# Design review: a minibinder against an actinomycete acyl carrier protein

The site on this acyl carrier protein from Actinomycetes posed a mixed chemical problem. Exposed leucine and valine side chains lay among acidic residues, an arginine and loops with accessible backbone. A binder had to cover the nonpolar surface while accommodating polar groups that are costly to separate from water.

Target sequence: MSEQPTATTLNPEFEAVLRECLAGLVGPDEPLQESTDLTAFGIDSLTVVRLLVALEETFGVTIPDEVITFEIFSSPGVLWNVLSGLMEEPDER

Starting design, a helical minibinder of 91 residues: SEAERLRRELRELREFLERFRRKMKTFYRAYRAFKAGAVELEEEERRIISSFNERELDRFAEKAEELFERIIARFERLARELEEAERREAQ

Folding the sequences together gives this model.
């Protein structure tokens, strides 16, 4: 049974990774929702790479190079959709 | 046009990669100094190192170089796609 989050709820493990990698940009009391505009927090290339490394390790996926664009890091929802699709259709190893 | 879209995307990716290369150079300089026991890091280097927990730091250092190479390969692929699109539209 898939857990289909509402517009205000992120997967807890995913949110924890986001908050760890965005420490210093997103306050601990600041909400992170699927629609949150992450670019408004001033994420940079180091943060993007840190997120990619952490997410691949946490969820056991390899994000294809072809989808690595700044757009997938525009919001938690966009990024989560990419990740969840990879977990349902594992890449070729 | 397809070529115009690709030019915009490539320019944005190039800017991202240039910032990324600079940040990773700073990161590895700080990382090497930190691992060698240096206690005096520049402020940017200290901020970068302190933003990681200790386990994440070593893991990131191992993985980031591979990821950087993957992103560079993507840039090169887009550049070839743009070249092909420009040739197609010139015909």
């Amino acid at each position: 049974m898939s857990e289909q989050p509402t517009a205000t709820t992120l997967n807890p493990e995913f949110e924890a990774v986001l908050r760890e990698c965005l420490a210093g940009l997103v306050g601990p009391d600041e909400p992170l929702q699927e629609s949150t505009d992450l670019t408004a927090f001033g994420i940079d290339s180091l943060t993007v790479v840190r997120l990619l490394v952490a997410l691949e390790e946490t969820f056991g996926v390899t994000i294809p190079d072809e989808v690595i664009t700044f757009e997938i890091f525009s919001s938690p929802g966009v990024l989560w959709n990419v990740l969840s699709g990879l977990m349902e259709e594992p890449d070729e190893r | 046009s397809e070529a115009e879209r690709l030019r915009r995307e490539l320019r944005e990716l190039r800017e991202f990669l240039e910032r990324f290369r600079r940040k990773m150079k700073t990161f590895y300089r700080a990382y090497r100094a930190f691992k060698a026991g240096a206690v005096e890091l520049e402020e940017e280097e200290r901020r970068i190192i302190s933003s990681f927990n200790e386990r994440e730091l070593d893991r990131f250092a191992e993985k980031a170089e591979e990821l950087f190479e993957r992103i560079i390969a993507r840039f090169e692929r887009l550049a070839r796609e743009l070249e092909e699109a420009e040739r197609r539209e010139a015909q």

All structures and binding outcomes described here came from computation, and none was measured experimentally. Each step applied one or more mutations to the template, meaning the best design up to that point. Mutations always refer to the binder.

## The face around target Arg50 and the far loop

Step 1 made p.Phe52His in the loop before binder helix 3, where phenylalanine had rested against target Arg50. The modelled interaction got weaker, and the starting design remained the template. The variant could not be placed reliably on the target, so its contacts were unknown. In this starting arrangement, a smaller, more polar ring may have been a poorer partner for arginine.

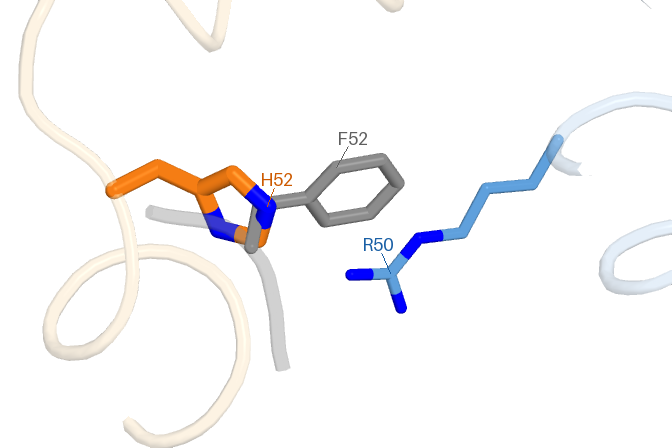
The p.Phe52His variant laid onto the earlier pose, with the old side chain in gray, the new one in orange and target Arg50 in blue. The close-ups each come from a single predicted structure, whose polar contacts are dashed; the text follows the consensus of the predictions, so the two can differ.

Step 2 introduced p.Phe60Ile/p.Ile71Lys in helix 3. Binder Phe60 had covered target Leu46, Val49, Arg50 and Val53, while Ile71 had touched target Ile68. The pair was predicted to boost binding greatly and became the template. Ile60 kept contact with target Val49 and Arg50, and Lys71 formed hydrogen bonds to the backbone of target Asp65 and Ile68.

The binder also shifted. Its Phe16 exchanged contact with target Val48 for Thr69, its Lys23 and Met24 reached target Ser45, and its Ser51 lost hydrogen bonding to target Arg50. Less central bulk and a new polar anchor may have allowed better seating, but this step could not divide the credit.

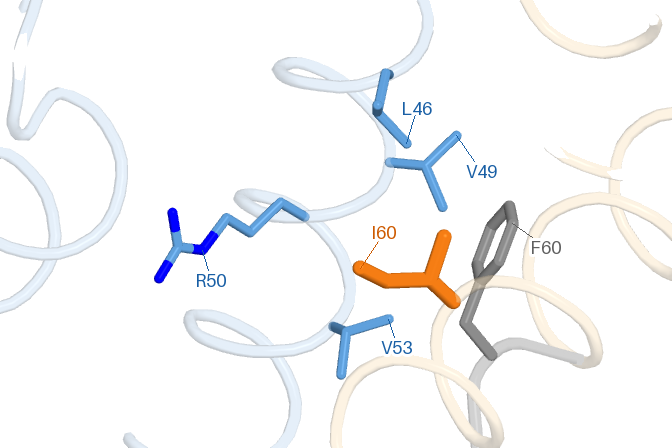
The p.Phe60Ile site, with the old binder laid onto the new pose beside target Leu46, Val49, Arg50 and Val53.

## Helix 1 against target Phe70 and Leu46

Step 3 tested p.Phe16Val, replacing a ring that had lain against target Thr69 and Phe70. The variant came out far behind in the prediction and was dropped. No dependable bound arrangement emerged. Valine is nonpolar but short, and probably could not span the surface that the ring had covered.

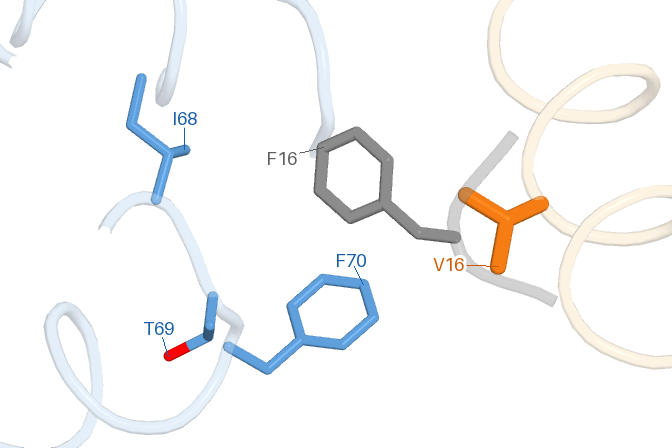
The p.Phe16Val mutation beside target Ile68, Thr69 and Phe70.

Step 4 combined p.Phe16Tyr/p.Phe27Met. Binder Phe16 had touched target Thr69 and Phe70, and Phe27 had met target Leu46. The combination was expected to hurt badly, so the template stood. The model left the binding geometry unresolved. Burying a tyrosine hydroxyl or exchanging a rigid ring for flexible methionine could each have carried a cost.

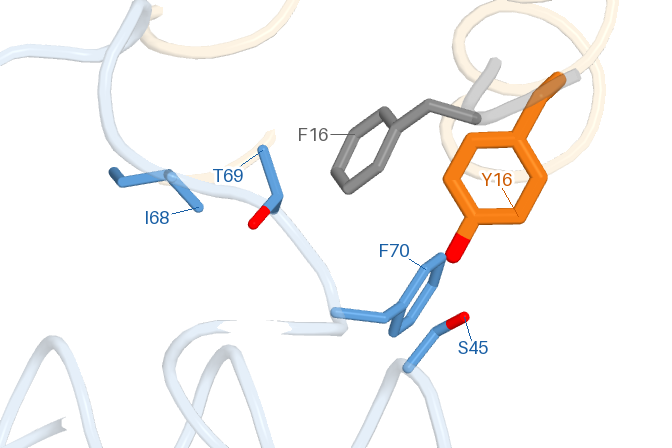
The p.Phe16Tyr site laid onto the earlier pose, near target Ser45, Ile68, Thr69 and Phe70.

Step 5, p.Met24Val, shortened a side chain that had reached target Ser45 and Leu46. Predicted binding was essentially unchanged, and methionine stayed. Valine only grazed both residues, suggesting that close contact here contributed little in this template.

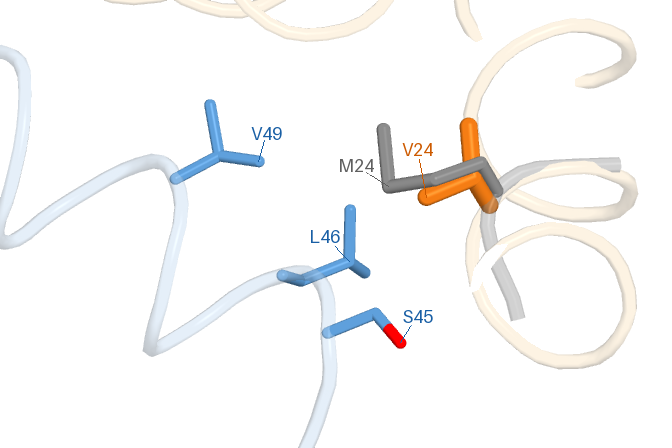
The p.Met24Val mutation with target Ser45, Leu46 and Val49.

## Contacts at Arg50 and along the target's Asp65–Phe70 stretch

Step 6 applied p.Phe52His/p.Lys71Leu. Binder Phe52 had contacted target Leu46 and Arg50, and Lys71 had bonded to the backbone of target Asp65 and Ile68. The variant was less likely to bind, by the model, and was set aside.

His52 retained only target Arg50, while Leu71 merely brushed target Asp65. Binder Ser51 regained a backbone hydrogen bond with target Arg50, and binder Leu67 lost target Asp65. Leucine's side chain cannot donate hydrogen bonds, a plausible cause, although the two mutations were not separated on this template.

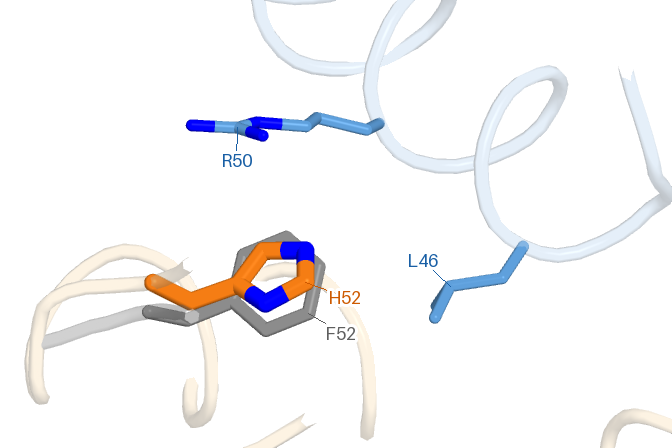
The p.Phe52His mutation next to target Leu46 and Arg50.

Step 7 placed p.Phe16Lys at the ring that had faced target Thr69 and Phe70. It was predicted to diminish binding sharply and was not retained. No trustworthy pose resulted. A flexible, charged chain was presumably a poor substitute for a flat hydrophobic surface.

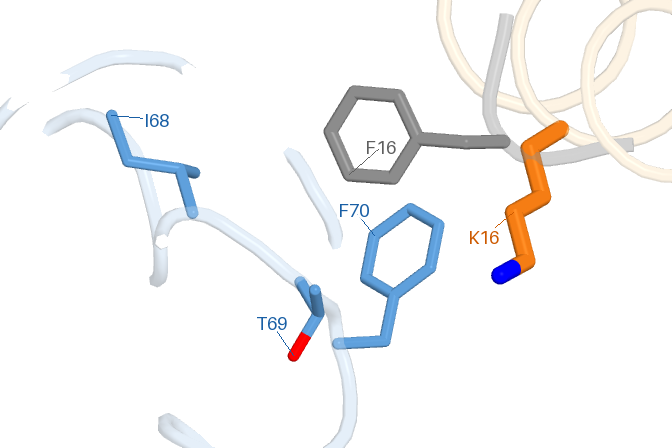
The p.Phe16Lys mutation opposite target Ile68, Thr69 and Phe70.

Step 8 made p.Arg70His, where the binder's arginine had leaned on target Asp65. The prediction came out about level, leaving the template in place. Histidine kept that contact, while binder Phe16 gained target Ile68 and binder Arg19 gained a backbone hydrogen bond with target Ser45. Arginine's length and charge appeared dispensable here.

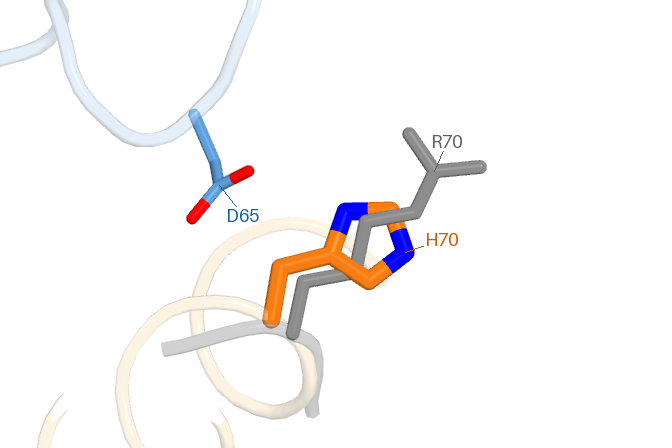
The p.Arg70His mutation alongside target Asp65.

Step 9 paired p.Phe16Met/p.Phe52Trp. The former ring had touched target Thr69 and Phe70, the latter target Leu46 and Arg50. The modelled interaction became much weaker, and neither mutation was kept. Without a reliable complex, the cause remained open: methionine lacked the flat ring, and tryptophan may have been too bulky.

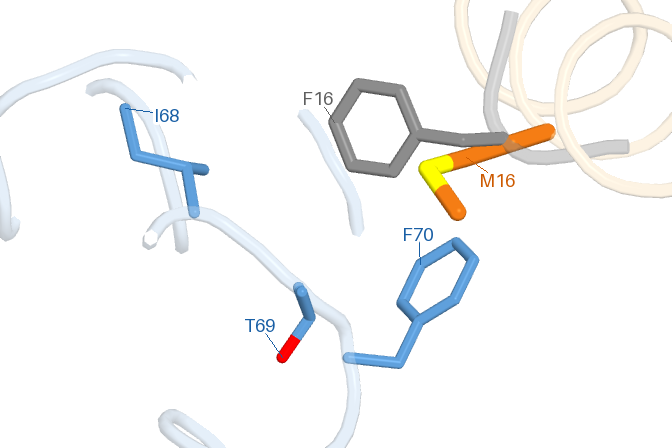
The p.Phe16Met mutation near target Ile68, Thr69 and Phe70.

Step 10, p.Lys71Ala, changed the residue that had hydrogen-bonded to the backbone of target Asp65 and Ile68. This was expected to hurt severely, and lysine stayed. Alanine made no consistent contact with the target, and binder Ala64 also lost target Val49. As a single mutation, it supported the inference that Lys71 anchored helix 3, probably by offering its ammonium group to backbone carbonyls.

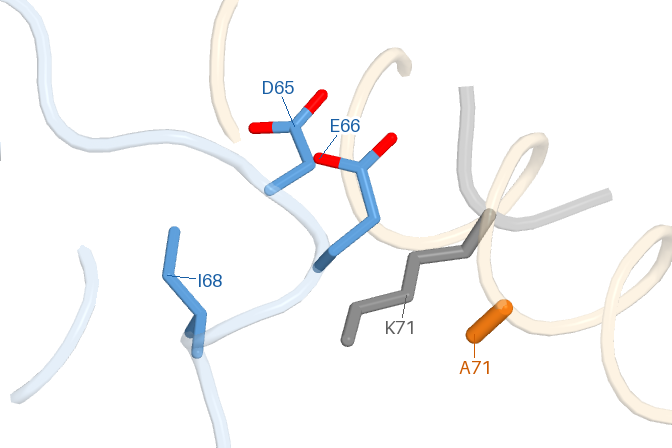
The p.Lys71Ala mutation with target Asp65, Glu66 and Ile68.

## The Leu46–Val49 patch of the target and its flanks

Step 11 introduced p.Phe52Asp/p.Ile60Gln. Binder Phe52 had covered target Leu46 and Arg50, and Ile60 had met target Val49 and Arg50. The pair fell far behind in the prediction and was discarded. The model could not settle on a placement. Making both side chains polar probably removed hydrophobic cover, despite the possibility of aspartate pairing with arginine, but neither could be blamed alone.

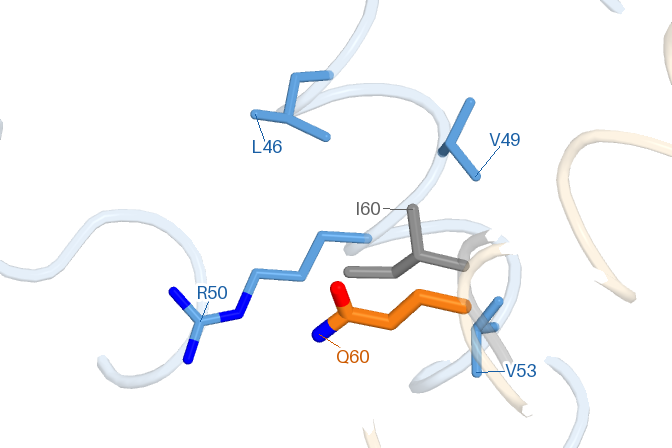
The p.Ile60Gln site laid onto the earlier pose, with target Leu46, Val49, Arg50 and Val53.

Step 12 tested p.Glu56Leu/p.Lys71Thr. Binder Glu56 had sat near the like-charged target Glu20, while Lys71 had engaged the backbone of target Asp65 and Ile68. By the model, this variant was much less likely to bind, and the template held. Its position on the target was uncertain. Threonine was probably too short to replace lysine, consistent with step 10, and any effect of removing the charge repulsion could not be read separately.

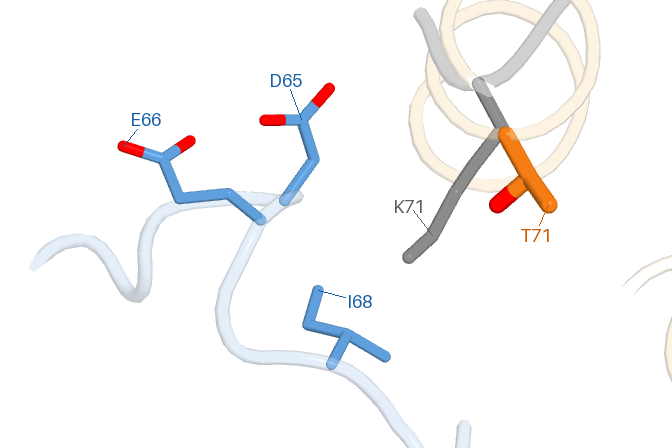
The p.Lys71Thr mutation beside target Asp65, Glu66 and Ile68.

Step 13 applied p.Arg19Val/p.Phe27Trp to helix 1 residues that had touched target Phe70 and Leu46, respectively. The pair was predicted to diminish binding and was left behind. Both replacements kept their partners, although binder Lys23 lost target Ser45. These contacts did not clearly explain the decline.

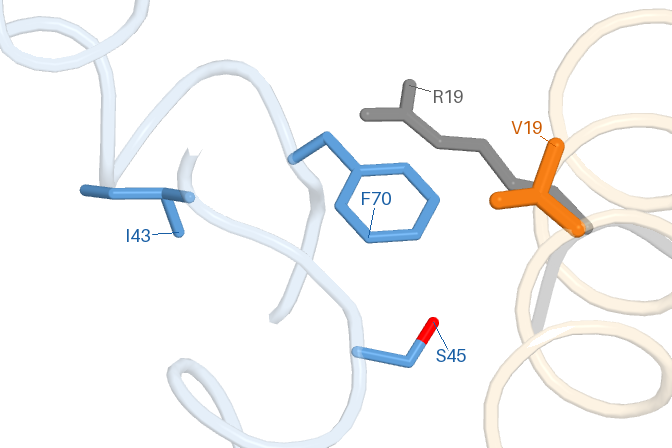
The p.Arg19Val mutation with target Ile43, Ser45 and Phe70.

Step 14 made p.Ala64Gly in helix 3, where the alanine methyl group had rested on target Val49. The modelled interaction got much stronger, and this variant became the template. Gly64 hardly reached that valine, but binder Met24 now did. Binder Phe16 gained target Ile68, and binder Phe20 formed a backbone hydrogen bond with target Ser45, which binder Lys23 no longer touched.

Glycine usually costs helix stability. Here, removing the methyl group may have made room for helix 1 to settle more closely against the target, outweighing that cost.

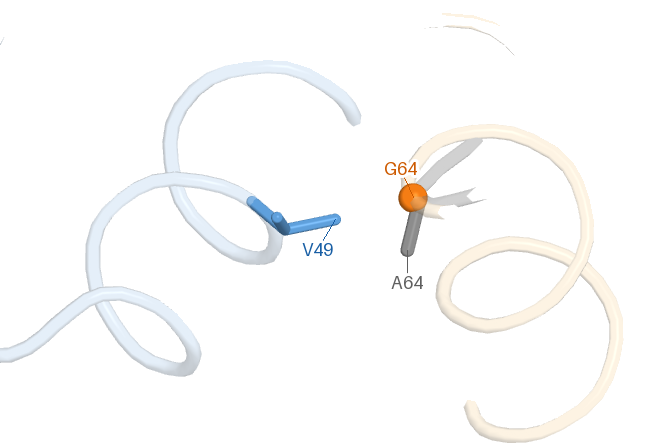
The p.Ala64Gly mutation facing target Val49.

## The polar edge at the start of helix 3

Step 15, p.Arg59Lys, replaced an arginine that had touched target Val53 and formed a salt bridge with target Glu57. Predicted binding stayed about the same, so arginine remained. Lysine preserved both interactions and also lay against the glutamate, suggesting that either long, positive side chain could serve.

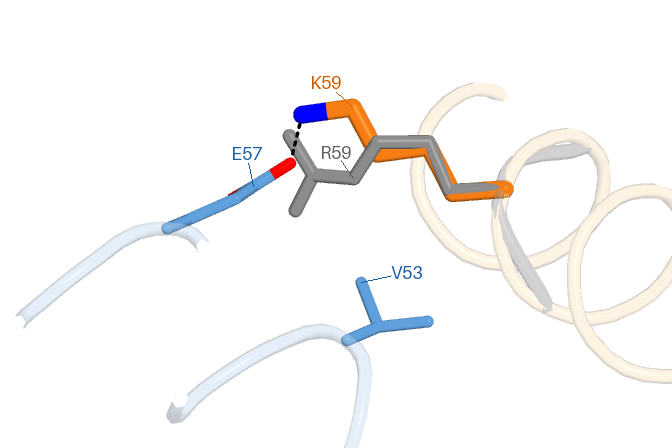
The p.Arg59Lys mutation near target Val53 and Glu57.

Step 16 made p.Asn53Ser at a loop residue with no persistent target contact in this template. The modelled interaction scarcely changed, and the mutation was not adopted. Serine likewise found no lasting partner, which probably explained the indifference.

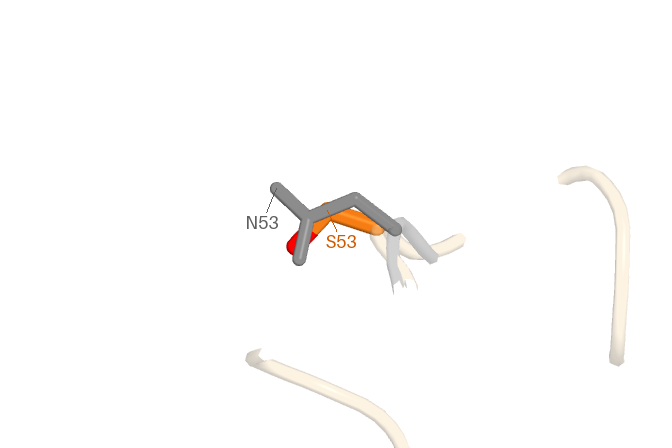
The p.Asn53Ser mutation, with no target residue close enough to draw.

## The binder's aromatic contacts

Step 17 repeated p.Phe16Val on the Gly64 template, where the ring had contacted target Ile68, Thr69 and Phe70. It was expected to hurt greatly, and phenylalanine was kept. As in step 3, no credible pose emerged, suggesting that the adjusted interface still depended on this ring.

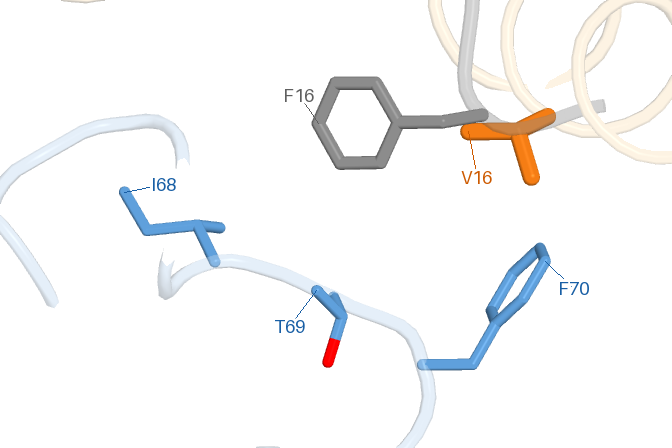
The p.Phe16Val site with target Ile68, Thr69 and Phe70.

Step 18 revisited p.Phe52His, where phenylalanine had lain against target Leu46 and Arg50. The variant roughly tied with the template in the prediction and did not replace it. Histidine kept only the arginine contact. The contrast with step 1 suggested that better seating elsewhere had reduced the binder's reliance on this loop residue.

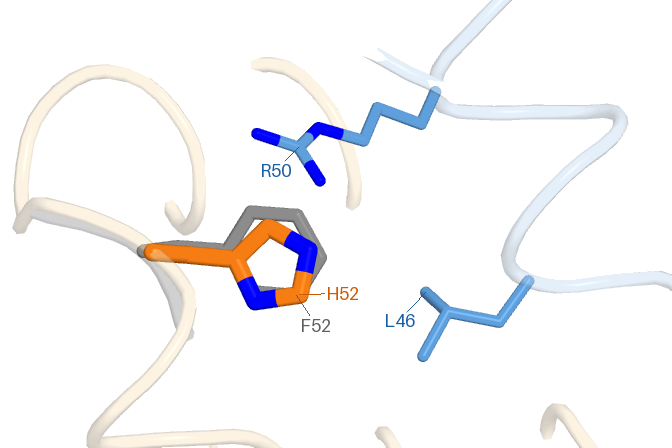
The p.Phe52His site beside target Leu46 and Arg50.

## The whole interface

The best design carried p.Phe60Ile/p.Ala64Gly/p.Ile71Lys, from steps 2 and 14. It came out far ahead of the start in the prediction, with a confidently modelled interface.

Final sequence: SEAERLRRELRELREFLERFRRKMKTFYRAYRAFKAGAVELEEEERRIISSFNERELDRIAEKGEELFERKIARFERLARELEEAERREAQ

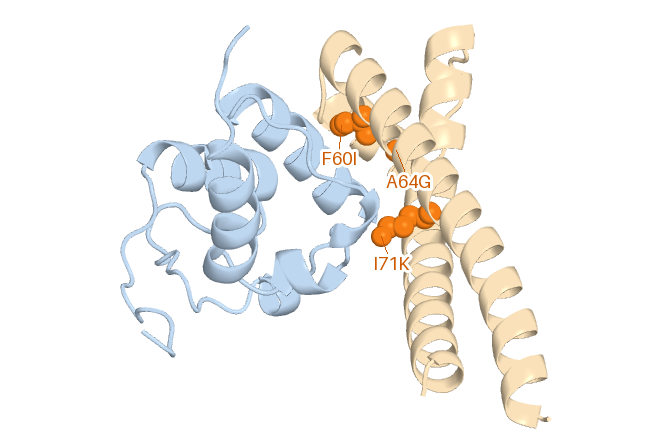
The final complex, with the target in pale blue, the binder in pale orange and side chains that differ from the start as orange spheres.

The predictions favored two binder anchors along the target's Asp65–Phe70 stretch: phenylalanine at position 16 against target Ile68, Thr69 and Phe70, and lysine at 71 reaching the backbone of target Asp65 and Ile68. Over target Val49 they favored modest bulk, with glycine at 64 and isoleucine at 60, although the latter was introduced only together with Lys71. Binder Phe20, Met24, Phe27, Ile48 and Phe52 completed the nonpolar cover around target Leu46 and Val49. At the acidic edge, binder Arg55 and Arg59 paired with target Glu57, and binder Lys63 with target Glu56.

The model tolerated valine at binder position 24, serine at 53, lysine at 59 and histidine at 70, while tolerance of histidine at 52 depended on the template. It disfavored valine or lysine at 16 and alanine at 71. Every double mutation that removed Phe16 or Lys71 also fell behind, as did making positions 52 and 60 polar together and both pairs that altered Phe27. Overall, the predictions favored keeping the aromatic and lysine anchors while leaving room over target Val49.